Reading a nanobody interface on exodeoxyribonuclease 7 small subunit

The starting design is a nanobody that lies against the helices and nearby loops of its target, the small subunit of exodeoxyribonuclease 7 from Actinomycetes. All structures and binding effects described here are computed predictions, not measurements.

The target sequence is: MKPISQLGYEEARDELIDVVQQLEQGGLDLEASLKLWERGEELAKCCEAHLAGARKRVEDVLASRESDEA

The starting nanobody is: QVQLVETGGGLVQAGGSLRLSCVASGGTSSISTMGWFRQAPGKERDFVAGILWRSGVTYYQDSVKGRFTISRDNAKNTVYLQMNSLKPEDTAVYYCKAAVRDPYDPYYSYVVWGRGTLVTVSS

A model of the two together, with the target as the first chain:
Amino acid sequence: MKPISQLGYEEARDELIDVVQQLEQGGLDLEASLKLWERGEELAKCCEAHLAGARKRVEDVLASRESDEA
Amino acid sequence: QVQLVETGGGLVQAGGSLRLSCVASGGTSSISTMGWFRQAPGKERDFVAGILWRSGVTYYQDSVKGRFTISRDNAKNTVYLQMNSLKPEDTAVYYCKAAVRDPYDPYYSYVVWGRGTLVTVSS
């Protein structure tokens, strides 16, 4: 099983969607629900980390374009 | 369209073991979760065990934890339920369930149920 820290954005997002949909379907007992909720929280953090990295890359591109206009 | 077929049910004495299998066919690349539910006579269908298909993360009803193990074989599109230390209260029809992602809407999935397989645990 691949650690969450090694998931790509799309992998983490897709698993997060699956977790949320399973929780929304209901029917799980408390222990199973808590396990999935904790997993979902970790996946959300993974998604946030990827989005922050993407934002940084865009900022770097914009900064390089400003240096081209003298 | 995903179709599910369960096998492995039967009669077993208390303390015994059974292994259920559920084979998925059709558009199986879209499966997001699989799991097992059971329905005893006169009761609602109740959650037993589930697995997130991509990661293999498993989750269980508290009353079966430590006795039942859900597993998967991705190459065969099959989920298993190994049931050990069976008790008469485990007697039920066991249903395989799959959640299948809509290819055009990643936030929508639909549920598919198998036909069920009867497990009877005698005292």

Residues are numbered sequentially along each chain, not by an antibody scheme. In the nanobody's CDR2, Leu52 rests on target Glu15, Val19 and Leu36, and Tyr59 on Gln22, Leu28, Ala32 and Leu36. CDR1 and CDR3 meet the target around Asp18 and Gln21, while the framework reaches Leu28, Asp29 and Glu31. Each round changes the best design so far, called the parent.

Would Tyr108 to Glu, in CDR3, count as an affinity-maturing change? No, predicted affinity stays about flat, and the parent stands. Both side chains only graze target Gln21, so this position seems to contribute little. Binder Ser109 loses its hydrogen bond to Gln21 at no evident cost.

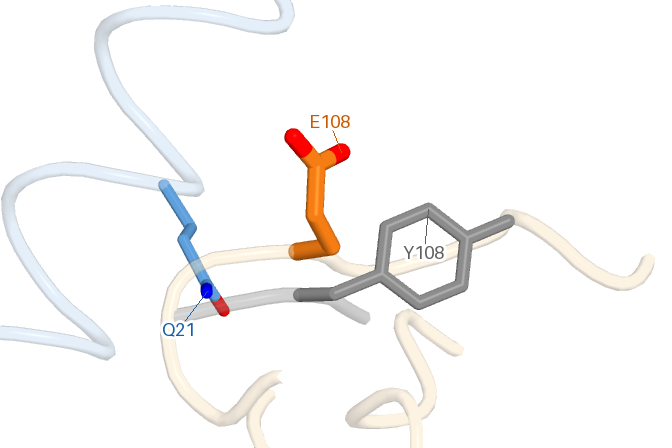
Tyr108 to Glu beside target Gln21, with the old side chain gray, the new one orange and target residues blue. These views use one predicted model apiece and draw its polar contacts as dashes; only those that persist from model to model count as bonds in the text.

What is the call on Thr33 to Arg in CDR1 together with Gly56 to Ala in CDR2: keep, cut or indifferent? Cut; predicted binding is far worse. In the parent, Thr33 brushes target Asp18 and Gln22, and Gly56 brushes Met1. The variant has no reliable placement on the target. Arginine may be too long here, or the loop may need glycine's flexibility, but the paired changes cannot be separated.

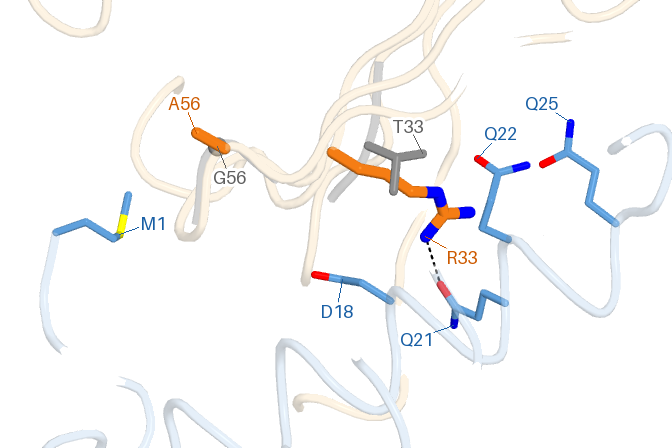
Thr33 to Arg and Gly56 to Ala, with target Met1, Asp18, Gln21, Gln22 and Gln25.

Does Ala99 to Ile, in CDR3, damage the interface? No, it is predicted to benefit binding, and this design becomes the parent. Alanine hardly reaches target Gln25, whereas isoleucine packs against Gln21, Gln22 and Gln25. Glutamine has a polar tip but a hydrocarbon stem, so a larger nonpolar side chain plausibly fills space over those stems. Elsewhere, binder Ser32 trades packing for a hydrogen bond with target Asp18, and Tyr107 loses its backbone hydrogen bond to Gln21.

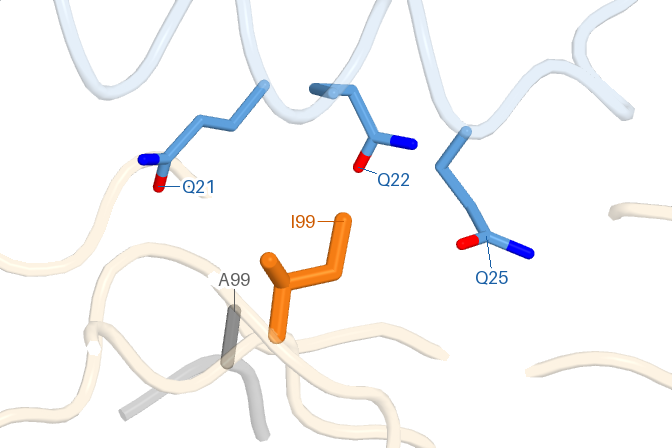
Ala99 to Ile with target Gln21, Gln22 and Gln25.

Would Thr58 to Gly, in CDR2, mature affinity? No, computed affinity is about level, so threonine stays. This position hydrogen-bonds to target Lys35 through its backbone, which glycine does too. That probably explains why the side chain can go.

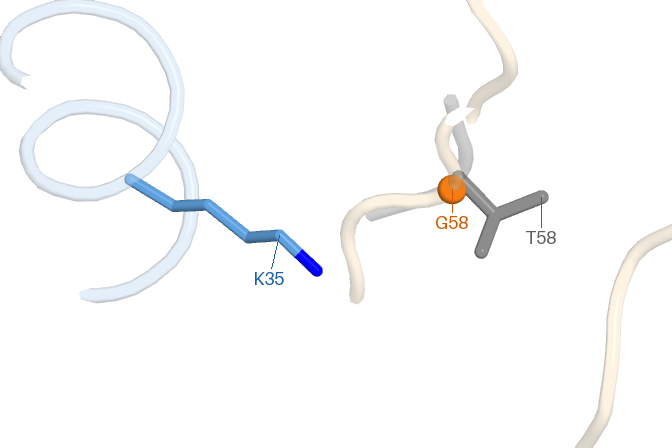
Thr58 to Gly beside target Lys35.

Keep, cut or indifferent for Arg54 to Asn in CDR2 with Tyr107 to Trp in CDR3? Cut; modelled binding worsens sharply. In the parent, Arg54 packs on target Asp14 and forms a salt bridge with Asp18, while the shorter, neutral asparagine holds no lasting contact. Tryptophan retains tyrosine's contact with target Ile17 and adds Val20. Losing the grip at position 54 is a plausible cause, though the bulkier ring could also be responsible.

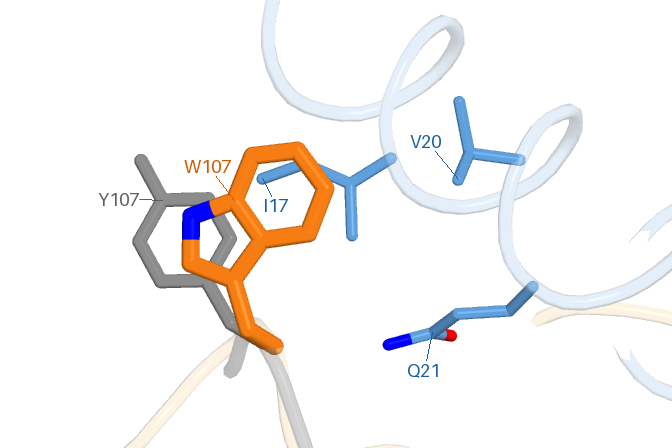
Tyr107 to Trp with target Ile17, Val20 and Gln21.

Does Lys97 to Asp, in CDR3, harm the interface? No, binding is expected to hold, and the parent is retained. Lysine lies against target Gln25, and aspartate makes no consistent contact. Since even a charge reversal passes, that contact appears dispensable.

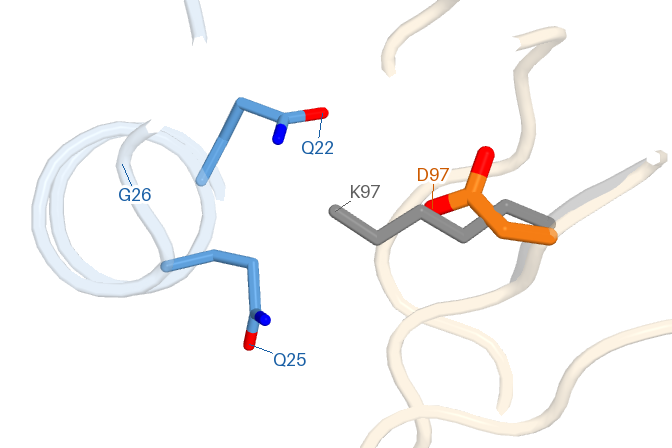
Lys97 to Asp near target Gln22, Gln25 and Gly26.

Would Ser32 to Gly in CDR1, together with Tyr107 to Gly in CDR3, mature affinity? Yes, predicted affinity improves, and both changes enter the new parent. Ser32 gives up its hydrogen bond to target Asp18, and Tyr107 its packing on Ile17. The glycines only skim Asp18 and Gln21, respectively, so the contacts do not explain the gain. The loops may settle more easily, but neither change can be credited alone.

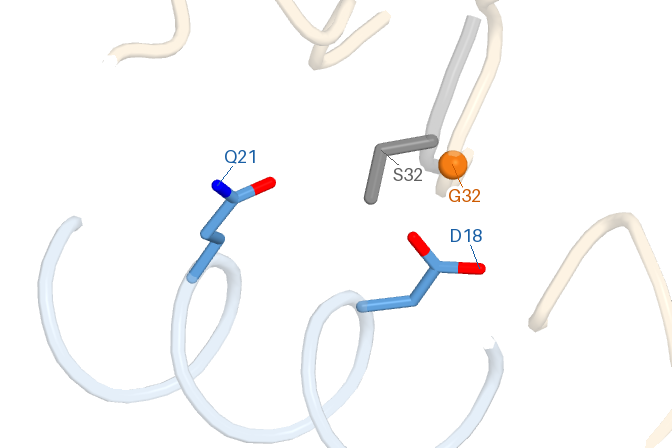
Ser32 to Gly with target Asp18 and Gln21.

Is Thr58 to Tyr one to keep, cut or shrug at? Cut; predicted binding worsens. The backbone hydrogen bond to target Lys35 survives and the ring adds no contact, while binder Arg54 loses its packing on Asp14. With glycine tolerated here and tyrosine penalized, the inference is that bulk disturbs how CDR2 sits.

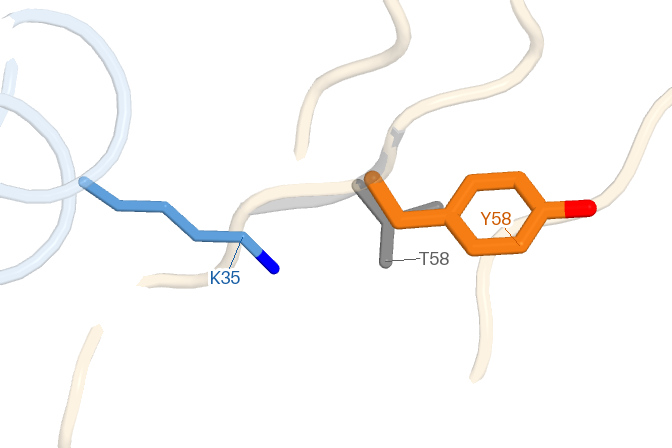
Thr58 to Tyr beside target Lys35.

Does Tyr59 to Glu, in CDR2, damage the interface? Yes, modelled binding suffers badly, and the change is dropped. Tyrosine covers target Gln22, Leu28, Ala32 and Leu36, a mostly nonpolar patch. With glutamate, no convincing bound arrangement emerges. Burying a carboxylate there would strip away its water without offering an opposite charge in return.

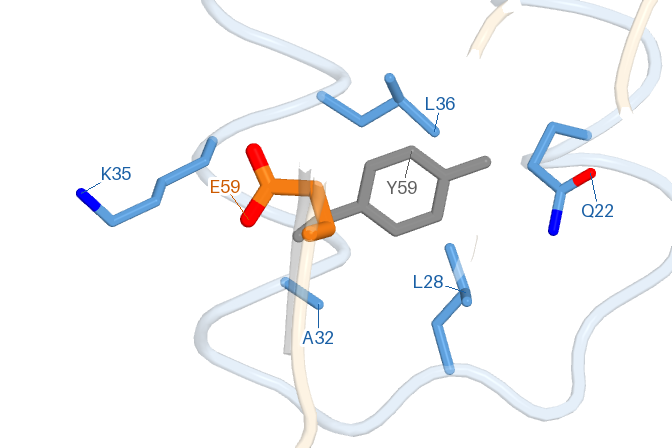
Tyr59 to Glu with target Gln22, Leu28, Ala32, Lys35 and Leu36.

Would Tyr59 to Arg be an affinity-maturing change? No, it severely erodes predicted affinity and is set aside. Again the ring's packing is given up, and the nanobody finds no dependable position. Neither charge substitutes for tyrosine, which suggests the patch prefers an uncharged partner.

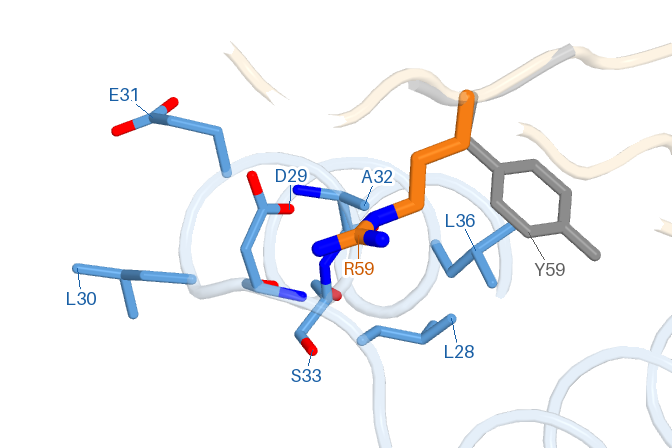
Tyr59 to Arg, laid onto the parent's pose, with target residues including Leu28, Glu31, Ala32 and Leu36.

And the call on Tyr59 to Leu? Cut; computed binding is far weaker. Leucine touches target Lys35 and Leu36 but leaves Gln22, Leu28 and Ala32, and binder Leu52 comes off Val19. Being nonpolar is evidently not enough. All three replacements fit the idea that the site needs the breadth and reach of tyrosine's ring.

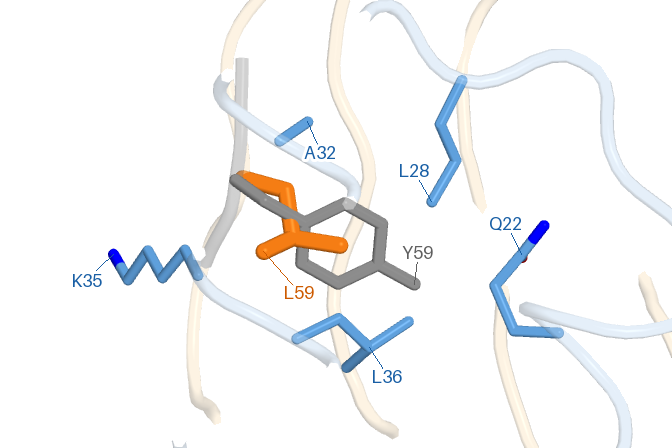
Tyr59 to Leu with target Gln22, Leu28, Ala32, Lys35 and Leu36.

Does Val111 to Asn, in CDR3, hurt the interface? No, predicted binding holds about steady, and valine remains. Packing against target Gln25 becomes a hydrogen bond to it, while binder Phe47 loses contact with Ala32. Glutamine can accept either kind of partner, so the exchange may be roughly even.

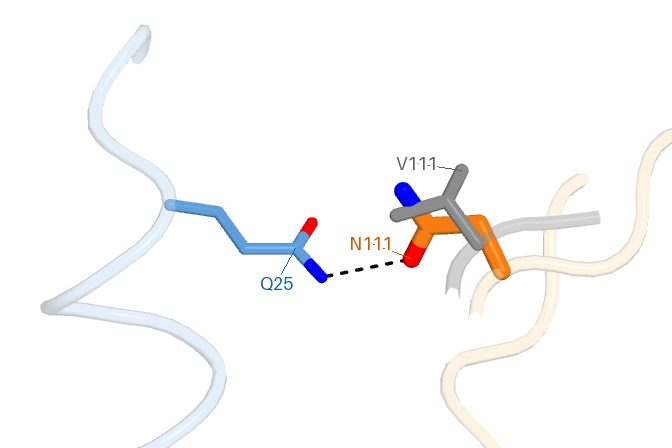
Val111 to Asn beside target Gln25.

Would Val57 to Thr in CDR2, with Arg101 to Tyr in CDR3, mature affinity? No, predicted affinity falls steeply, and neither is carried forward. Threonine keeps valine's contact with target Met1 and replaces its packing on Arg39 with hydrogen bonds to Glu15 and Arg39. Tyrosine still packs on Ile17 and Gln21 and hydrogen-bonds to Asp18 and the backbone of Ile17, but arginine's salt bridges to Asp14 and Asp18 vanish. Binder Leu52 also leaves Val19. The lost charge pairing is a reasonable suspect, although the pair prevents a firm assignment.

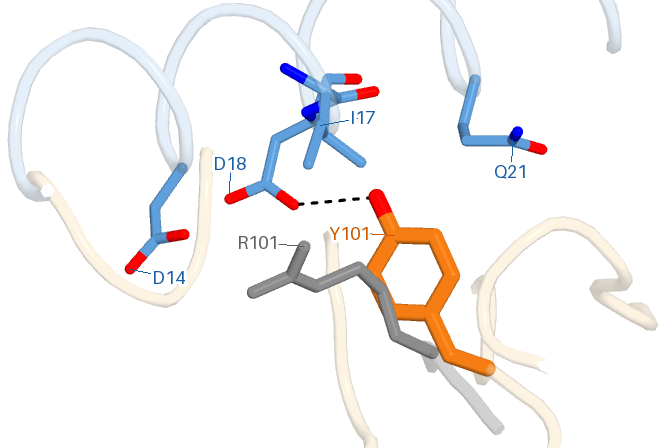
Arg101 to Tyr with target Asp14, Ile17, Asp18 and Gln21.

Keep, cut or indifferent for Val111 to Tyr? Cut; binding is predicted to worsen. Tyrosine packs on target Gln25 as valine does. Binder Phe47 loses Ala32, but that also happens with the harmless asparagine, so the contacts leave the decline unexplained. The position may simply suit compact side chains.

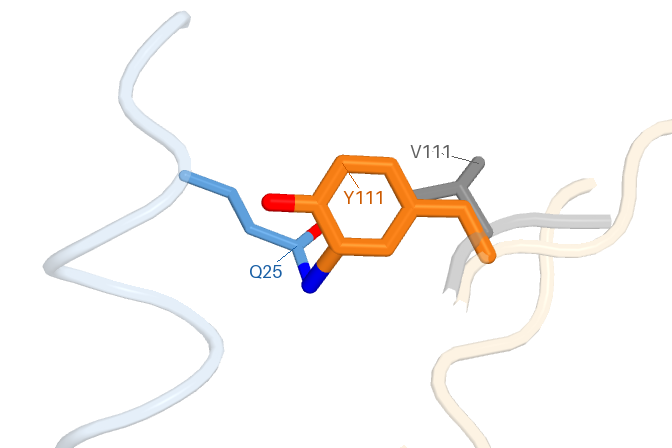
Val111 to Tyr beside target Gln25.

Does Gly107 to Leu damage the interface? No, modelled binding is much the same, and glycine stays. Leucine, like glycine, makes only a glancing contact with target Gln21. A nonpolar side chain earns little when it finds nothing to cover, and this position apparently does not require glycine.

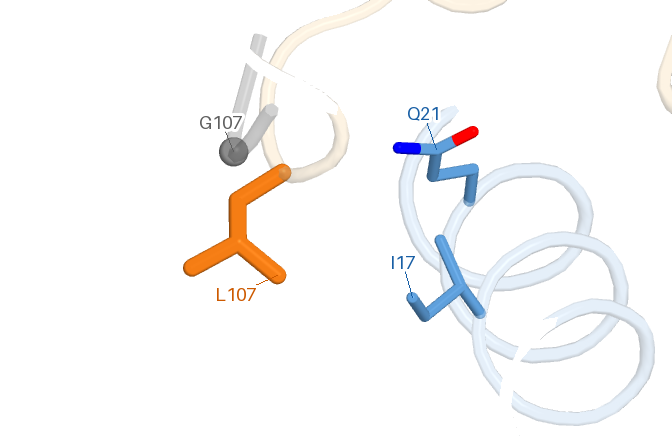
Gly107 to Leu near target Ile17 and Gln21.

Would Gly32 to Asp qualify as affinity-maturing? No, computed affinity drops heavily, and the change is discarded. Glycine sits just within reach of target Asp18, and the aspartate variant has no well-defined binding position. Two neighboring carboxylates would repel, a likely problem that neither serine nor glycine poses.

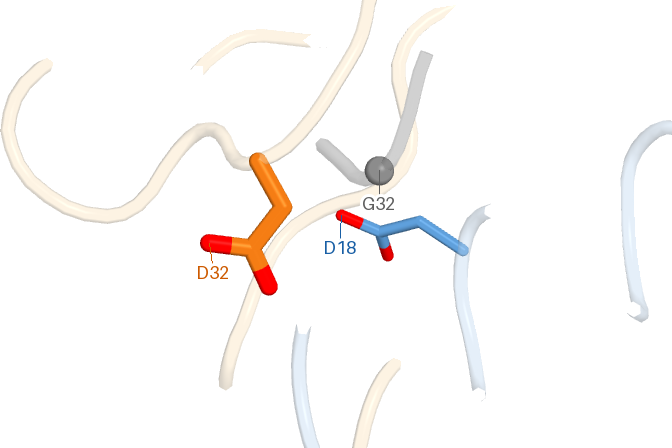
Gly32 to Asp beside target Asp18.

What is the call on Arg54 to Ile? Keep; predicted binding improves, making this the parent. Arginine's salt bridge to target Asp18 goes, but its packing on Asp14 widens into isoleucine's packing on Glu11, Asp14 and Glu15. Binder Ser55 gains backbone hydrogen bonds to Lys2 and Glu15, and Arg101 packs on Asp18, although Tyr59 leaves Leu28 and Val111 leaves Gln25. Acidic residues have carbon stems too, and a snug fit against them seems to matter more here than charge. Asparagine, in its earlier pairing, supplied neither.

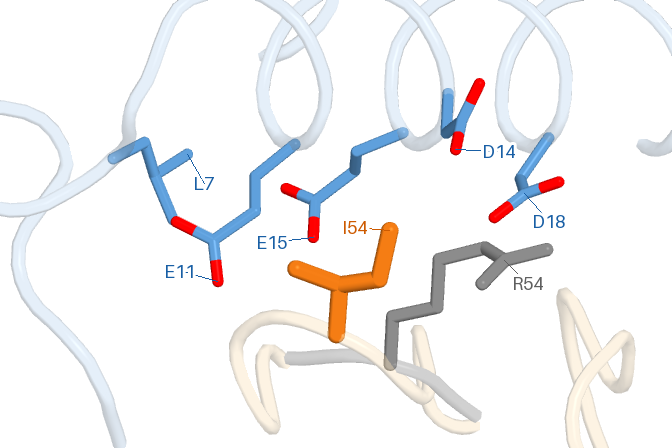
Arg54 to Ile with target Leu7, Glu11, Asp14, Glu15 and Asp18.

The best design overall carries Ser32 to Gly, Arg54 to Ile, Ala99 to Ile and Tyr107 to Gly. It is predicted to bind far better than the start, with a confidently modelled interface.

Its sequence is: QVQLVETGGGLVQAGGSLRLSCVASGGTSSIGTMGWFRQAPGKERDFVAGILWISGVTYYQDSVKGRFTISRDNAKNTVYLQMNSLKPEDTAVYYCKAIVRDPYDPGYSYVVWGRGTLVTVSS

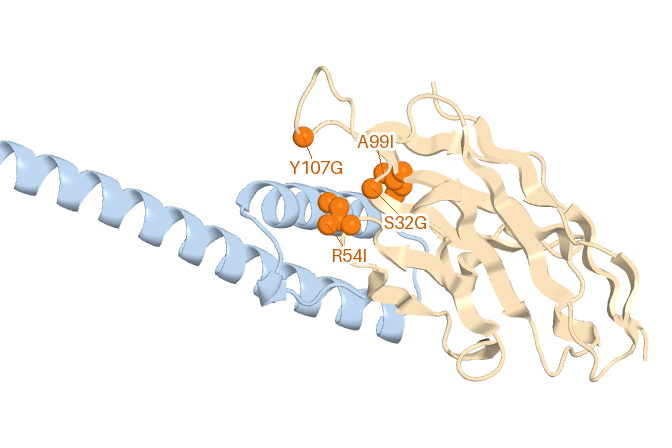
The final complex, with the target pale blue, the binder pale orange and side chains that differ from the start as orange spheres.

For this target, the predictions favor a core built on CDR2. Binder position 59 wants tyrosine over target Gln22, Ala32 and Leu36, with Leu52 nearby on Glu15, Val19 and Leu36. Isoleucine suits position 54, against Glu11, Asp14 and Glu15, and position 99, against Gln21 and Gln22, so polar surfaces can reward nonpolar packing. Arg101, paired with target Asp14 and Asp18, looks worth preserving, although it is never changed alone. Hydrogen bonds from binder Thr33, Ser55 and the backbone of Thr58, along with the salt bridge from Lys65 to target Glu31, round out the interface.

The predictions disfavor glutamate, arginine or leucine at binder position 59, a negative charge at 32 beside target Asp18, and bulky rings at 58 or 111. The pairs Arg33 with Ala56, Asn54 with Trp107, and Thr57 with Tyr101 are also best avoided. Positions 97 and 108 appear forgiving, and 107 accepts glycine or leucine, but the single changes tried at these three sites bring no predicted gain.